Engineer: The starting design is a nanobody against the UPF0235 protein GX455_09535 from Phycisphaerae.

Target: MIRSGSEQSDSPALLTVKVVPGSSRTQVAGKLGDMIKIKIAAPPEKGKANECLIDFLSETLGCRRHDIQLVRGQSQPVKQLQIAGLSLETIRQRLGLPNAD

Starting design: QVQLQESGGGLVQPGGSLRLSCAASGSISNANGVGWYRQAPGKQREPVAISTKFAGTNYAEPVKGRFTISRDNAQNKVYLQMNSLKPEDTAVYYCWLFSRSGGEDSWGQGTQVTVSS

In silico complex, binder last:
Amino acid sequence: MIRSGSEQSDSPALLTVKVVPGSSRTQVAGKLGDMIKIKIAAPPEKGKANECLIDFLSETLGCRRHDIQLVRGQSQPVKQLQIAGLSLETIRQRLGLPNAD
Amino acid sequence: QVQLQESGGGLVQPGGSLRLSCAASGSISNANGVGWYRQAPGKQREPVAISTKFAGTNYAEPVKGRFTISRDNAQNKVYLQMNSLKPEDTAVYYCWLFSRSGGEDSWGQGTQVTVSS
């Protein structure tokens, strides 16, 4: 069954983010080219920022954690995630970003 | 699914102000996001002002400093205060709401804003 929120996408969307760790609040900080900047309120320990990012995206996008898979950049500030069940357009919309130019 | 209805559009001179209102048929207190989009003739619908849980409030670059989104949870309303209006702001303005518990996005039918001498 096809869930609402993506009319024409059967493939996982590929989302590229730049993580800014050590922030006081987790929030979307805007765009950087094709990337989305996200400030993460997590300890600097490896893995904690990734957990926080996945929790944040799950809550913000209204999808389950298992719909989000970190596929590149586990140890890097620039990360790529696959998000099942949502188009990239819907993801950007729910992230509250003004249109990319 | 929550139903949305916009009001407050109209004809206004350049430099003028309008306040758009969006009435929701149900509670908006737990909405993940609320916002305003617009669509000018012959163009795609574009975001104007979006406020999301934990993501804060974001404005499209052409409206920064002139437009302000706000909400009244007790009355289930979302507002867009539009100041210093320009002819390029002429569009149909749509209210948007997303709630995780609702499972889907809700859109209003739109209200026309026309900025012209």

How does it sit?

Analyst: Every structure and outcome here is computed, not measured. Numbering runs sequentially along each chain, with no antibody scheme.

The binder's CDR3 spans the ends of two target helices. R100 forms a salt bridge with the target's E59 and D105 with its R94, while F98 rests against L61, G62 and R94, and W96 against Q93 and R94. In CDR1, N32 hydrogen-bonds to the backbone of E59. In CDR2, I50 meets the target's G96, F54 its F56 and E59, and A55 its V28, while N58 reaches G96 and P98. Framework residues Y37 and P47 touch the target's Q93 and P98 respectively.

Engineer: What happens with N32L and W96T?

Analyst: The candidate ranks far worse and has no reliable pose. Leucine cannot make N32's side-chain hydrogen bond, and threonine is too small to cover the target's Q93 and R94 as tryptophan does. Either loss could be responsible.

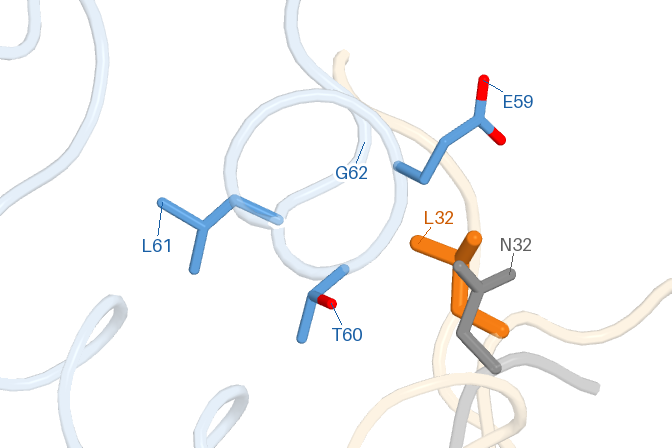
N32L beside the target's E59, T60, L61 and G62, with the old side chain gray, the new one orange and target residues blue. Here and below, any dashes link polar atoms that lie close in one sampled model; some don't hold up in repeat predictions, and the text doesn't count them.

Engineer: And E104G with D105E?

Analyst: That is predicted to bind worse, and its placement is uncertain. The binder's E104 has no stable contact to lose, but D105 pairs with the target's R94. Glutamate's extra length may misplace the charge, or glycine may loosen CDR3.

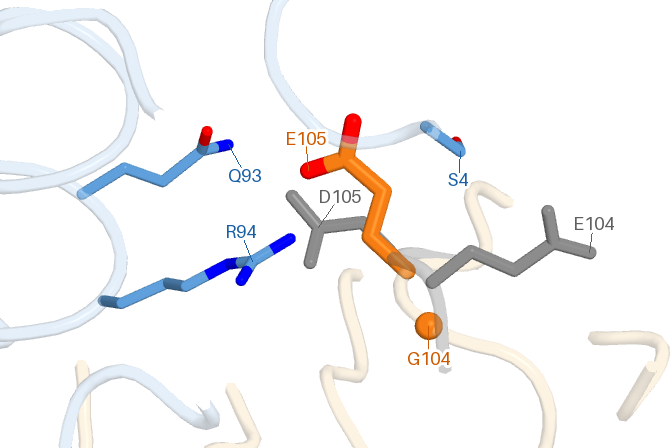
D105E and E104G laid onto the earlier pose, with the target's S4, Q93 and R94.

Engineer: How about I50P and E104R?

Analyst: This candidate ranks better and becomes the baseline. Proline lies against the target's G96 just as isoleucine does, and R104 only grazes its E7 and R94. Such small contact changes don't explain the gain or assign it to either edit.

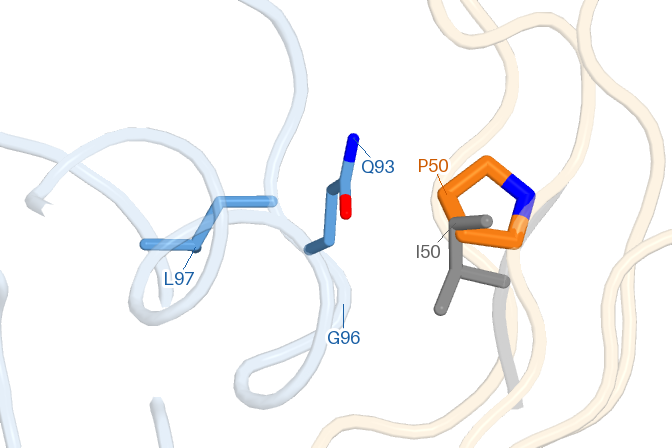
I50P with the target's Q93, G96 and L97.

Engineer: From there, what do F54Y and F98H do?

Analyst: They are predicted to bind worse. In this baseline, F54 has a backbone hydrogen bond to the target's V28 and lies against F56, E59 and T60. Tyrosine keeps all that and adds a hydrogen bond to E59. H98 still meets L61 and R94, but the binder's R100 stops packing against E59. Polar histidine may suit the leucine less well, though its effect isn't isolated.

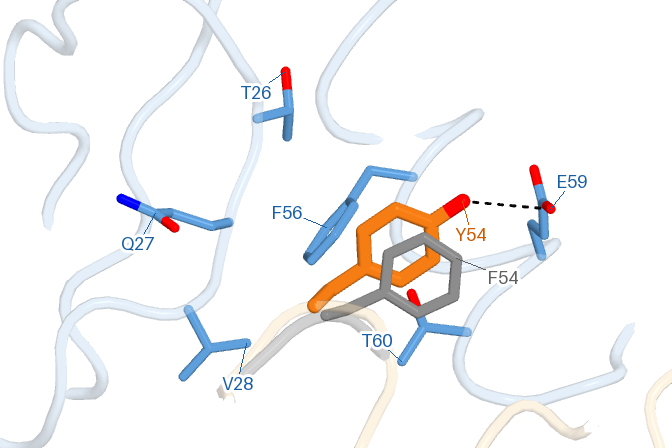
F54Y among the target's T26, Q27, V28, F56, E59 and T60.

Engineer: What about P50A with T52S?

Analyst: The pair ranks worse. Alanine only brushes the target's G96, where proline sits snugly. T52 lightly touches R94, L95 and G96, and serine keeps just the last. The binder's P47 also loses the target's N99. Trimming both side chains probably leaves this patch underfilled.

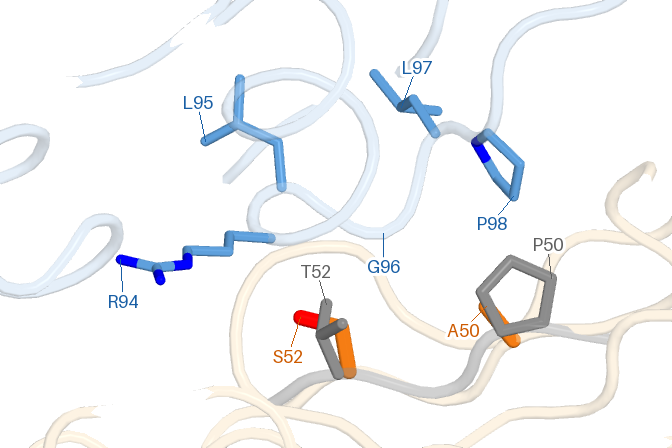
P50A and T52S beside the target's R94 through P98.

Engineer: And G103S alone?

Analyst: It is predicted to bind worse. Both residues make only glancing contact with the target's R94, so the contacts offer no explanation. CDR3 may need glycine's backbone freedom here.

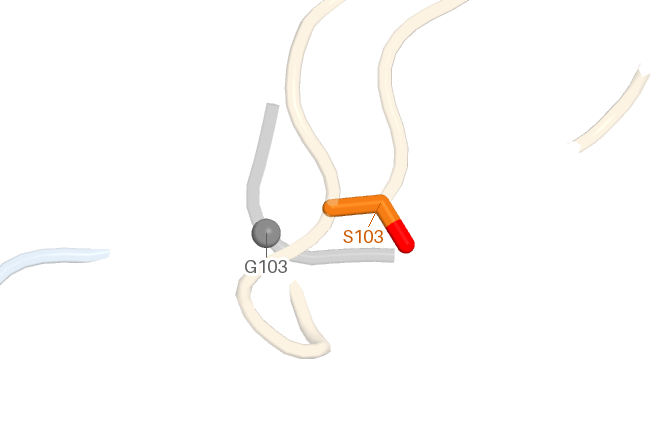
G103S, with no target residue close enough to be drawn.

Engineer: How do P50R and R104S fare?

Analyst: They rank far worse. R50 trades packing on the target's G96 for a hydrogen bond to the L97 backbone, and S104 no longer reaches E7. New contacts appear, including a salt bridge from the binder's K53 to E59, but its P47 loses P98 and its W96 loses R94. A long, charged side chain at 50 may disrupt the close fit, although R104S could contribute.

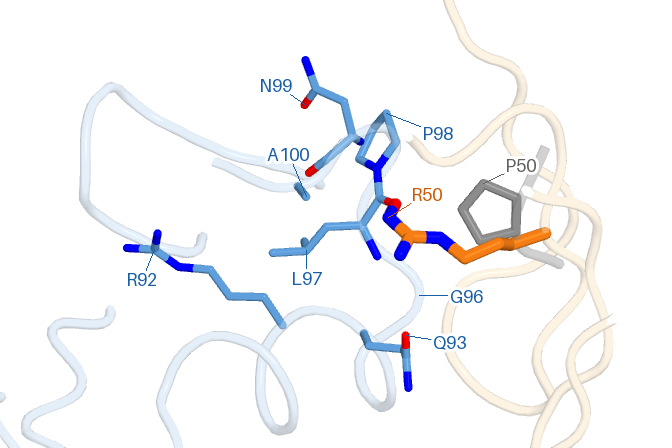
P50R near the target's R92, Q93 and G96 through A100.

Engineer: What does D105N do?

Analyst: It ranks about the same, so the baseline keeps aspartate. D105 has its salt bridge with the target's R94 but also sits near the like-charged E7. Asparagine keeps the backbone hydrogen bond to E7 and hydrogen-bonds to Q93 and R94. Those bonds and the relief from repulsion plausibly offset the lost bridge.

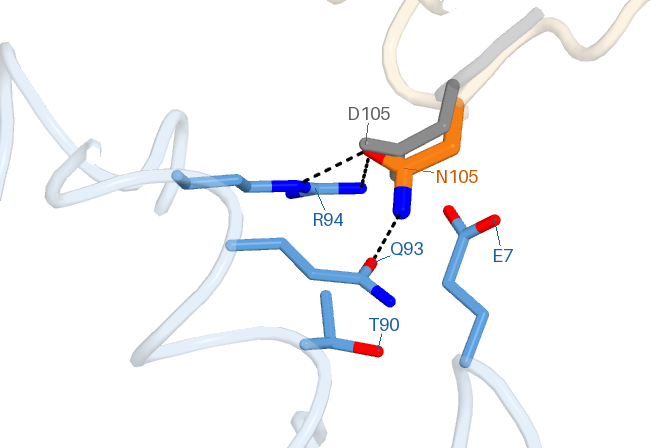
D105N with the target's E7, T90, Q93 and R94.

Engineer: And N32A with G103R?

Analyst: Predicted binding is worse, and the pose moves. Alanine gives up the hydrogen bond to the target's E59 backbone, while R103 reaches the backbone of G85. The binder gains backbone bonds to G62, Q93 and R94, but its F54 loses V28 and T60. The result fits a need for N32, G103 or both.

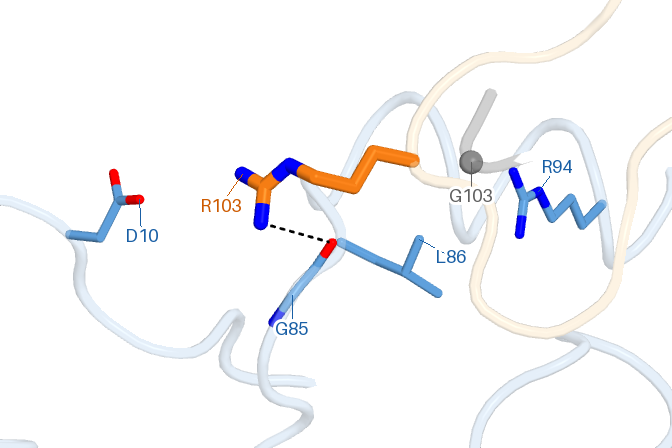
G103R with the target's D10, G85, L86 and R94, the old binder laid onto the new pose.

Engineer: What about P50V and T52L?

Analyst: This candidate is predicted to bind better and is the new baseline. Valine keeps the contact with the target's G96, and leucine settles against T60 and L95, replacing threonine's light touch. The pose shifts: the binder's Y37 hydrogen-bonds to the Q93 backbone and its P47 meets G96 and L97, while F54 lets go of V28 and T60. Fuller nonpolar packing is a likely reason, though the edits share the credit.

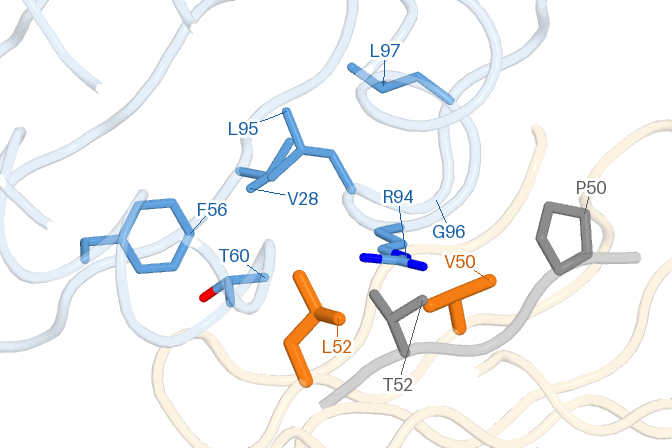
T52L and P50V with the target's V28, F56, T60 and R94 through L97.

Engineer: On that baseline, how do A55S and F98T do?

Analyst: They rank far worse. A55 lies against the target's T26 and F56; serine keeps F56 and hydrogen-bonds with R25 and V28. T98 bonds to R94 but abandons L61 and G62. The binder also loses R100's salt bridge, L52's contact with T60 and Y37's packing against Q93. The new polar contacts apparently cannot make up for these losses.

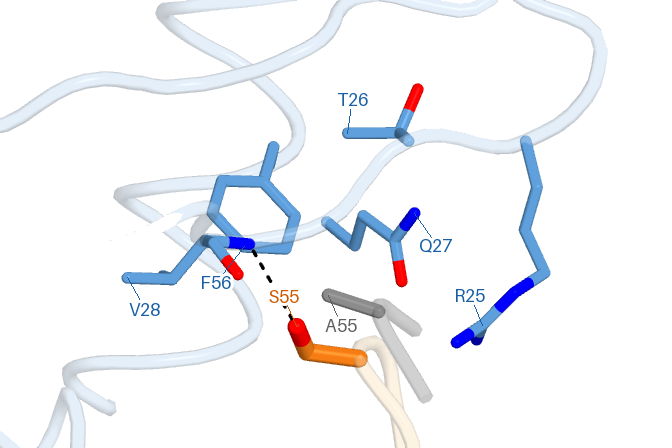
A55S with the target's R25 through V28 and F56.

Engineer: And T57N with R100W?

Analyst: The candidate is predicted to bind far worse, with no dependable pose. The binder's T57 has no lasting contact, whereas R100 pairs with the target's E59, lies along G62 and bonds to the C63 backbone. Tryptophan lacks the charge, which makes it the likelier cause.

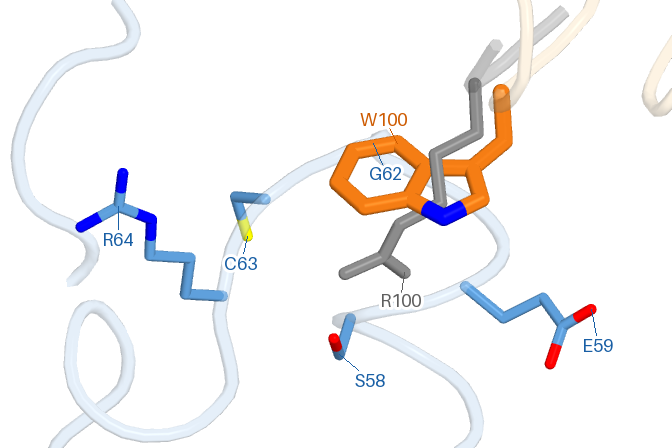
R100W with the target's S58, E59, G62, C63 and R64.

Engineer: What does F98L do by itself?

Analyst: It ranks far worse, and the binder cannot be placed with confidence. Leucine is still hydrophobic, so that property alone seems insufficient. Phenylalanine's broad, nonpolar ring probably fits across the target's L61, G62 and R94 in a way that leucine, threonine and histidine do not.

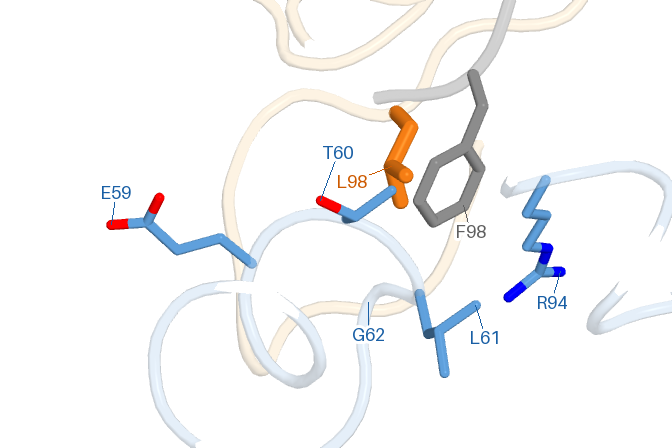
F98L with the target's E59 through G62 and R94.

Engineer: How about R100M and D105E?

Analyst: Together they are predicted to bind far worse, leaving the pose unresolved. Methionine is long and flexible but cannot pair with the target's E59. Glutamate may disturb the bonds D105 makes with Q93 and R94. Both salt bridges are at risk, so the blame can't be divided.

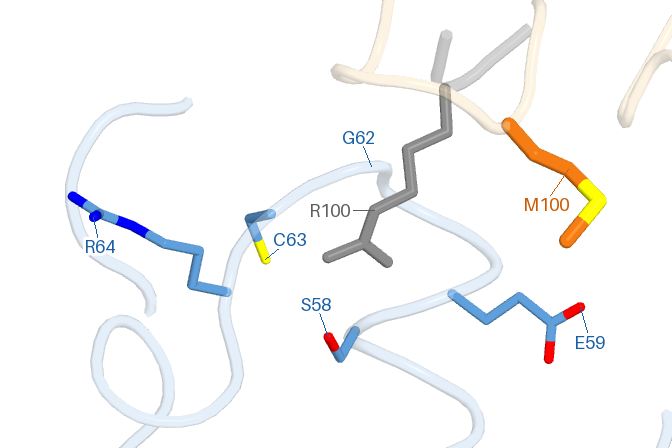
R100M with the target's S58, E59, G62, C63 and R64.

Engineer: And V50I with R104G?

Analyst: That ranks far worse. I50 loses valine's contact with the target's G96, G104 loses arginine's faint contact with G5 and E7, and the binder's D105 no longer bonds to Q93. Isoleucine does reach G96 in the starting design, so any misfit may depend on neighbours such as L52. Glycine could also unsettle CDR3.

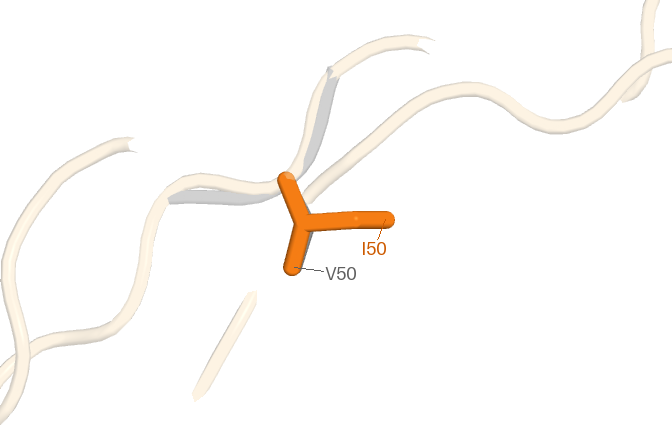
V50I, with the old binder laid onto the new pose and no target residue close enough to be drawn.

Engineer: What happens with F54D?

Analyst: It is predicted to bind better and becomes the baseline. The ring's packing against the target's F56 and E59 disappears, and aspartate only skims T26. Meanwhile the binder's N58 gains packing against V28, and its R100 against E59. Removing the ring may let CDR2 settle along the target's strand, but aspartate's own contacts don't explain the gain.

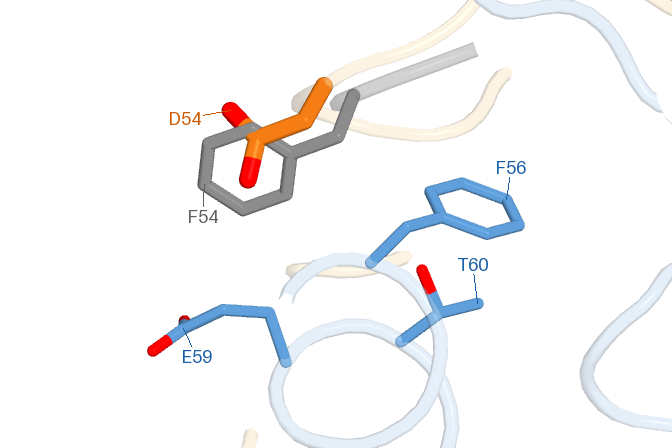
F54D with the target's F56, E59 and T60.

Engineer: Which design is best overall?

Analyst: That one, which ranks far better than the start and has a confidently predicted interface. It carries I50V, reached through proline, along with T52L, F54D and E104R.

Final design: QVQLQESGGGLVQPGGSLRLSCAASGSISNANGVGWYRQAPGKQREPVAVSLKDAGTNYAEPVKGRFTISRDNAQNKVYLQMNSLKPEDTAVYYCWLFSRSGGRDSWGQGTQVTVSS

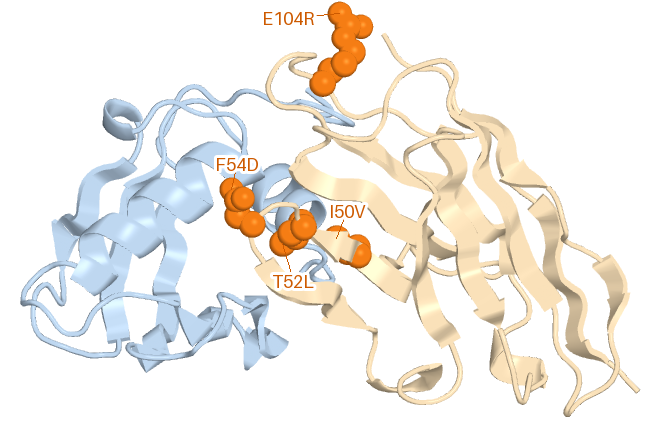
The whole final complex, with the target pale blue, the binder pale orange and side chains that differ from the start as orange spheres.

Engineer: So what does this target want from a binder?

Analyst: The predictions favor a CDR3 with phenylalanine at 98 over the target's L61, G62 and R94, arginine at 100 for E59, and aspartate or asparagine at 105 for R94. They also favor glycine at 103. The binder's N32 and W96 look worth keeping, though they, like R100, are only changed alongside other edits.

In CDR2, they favor a compact nonpolar residue such as valine at 50 against the target's G96, leucine at 52 against T60, and aspartate over an aromatic ring at 54. The binder's G56, T57 and N58 then hydrogen-bond along the target's T26 to V28, while framework Y37, P47 and W107 support the stretch from Q93 to P98.

They disfavor candidates that shrink 50 and 52 together, put arginine at 50, give up R104, lengthen 105 to glutamate or replace F98. Above all, they disfavor trading close packing for extra hydrogen bonds.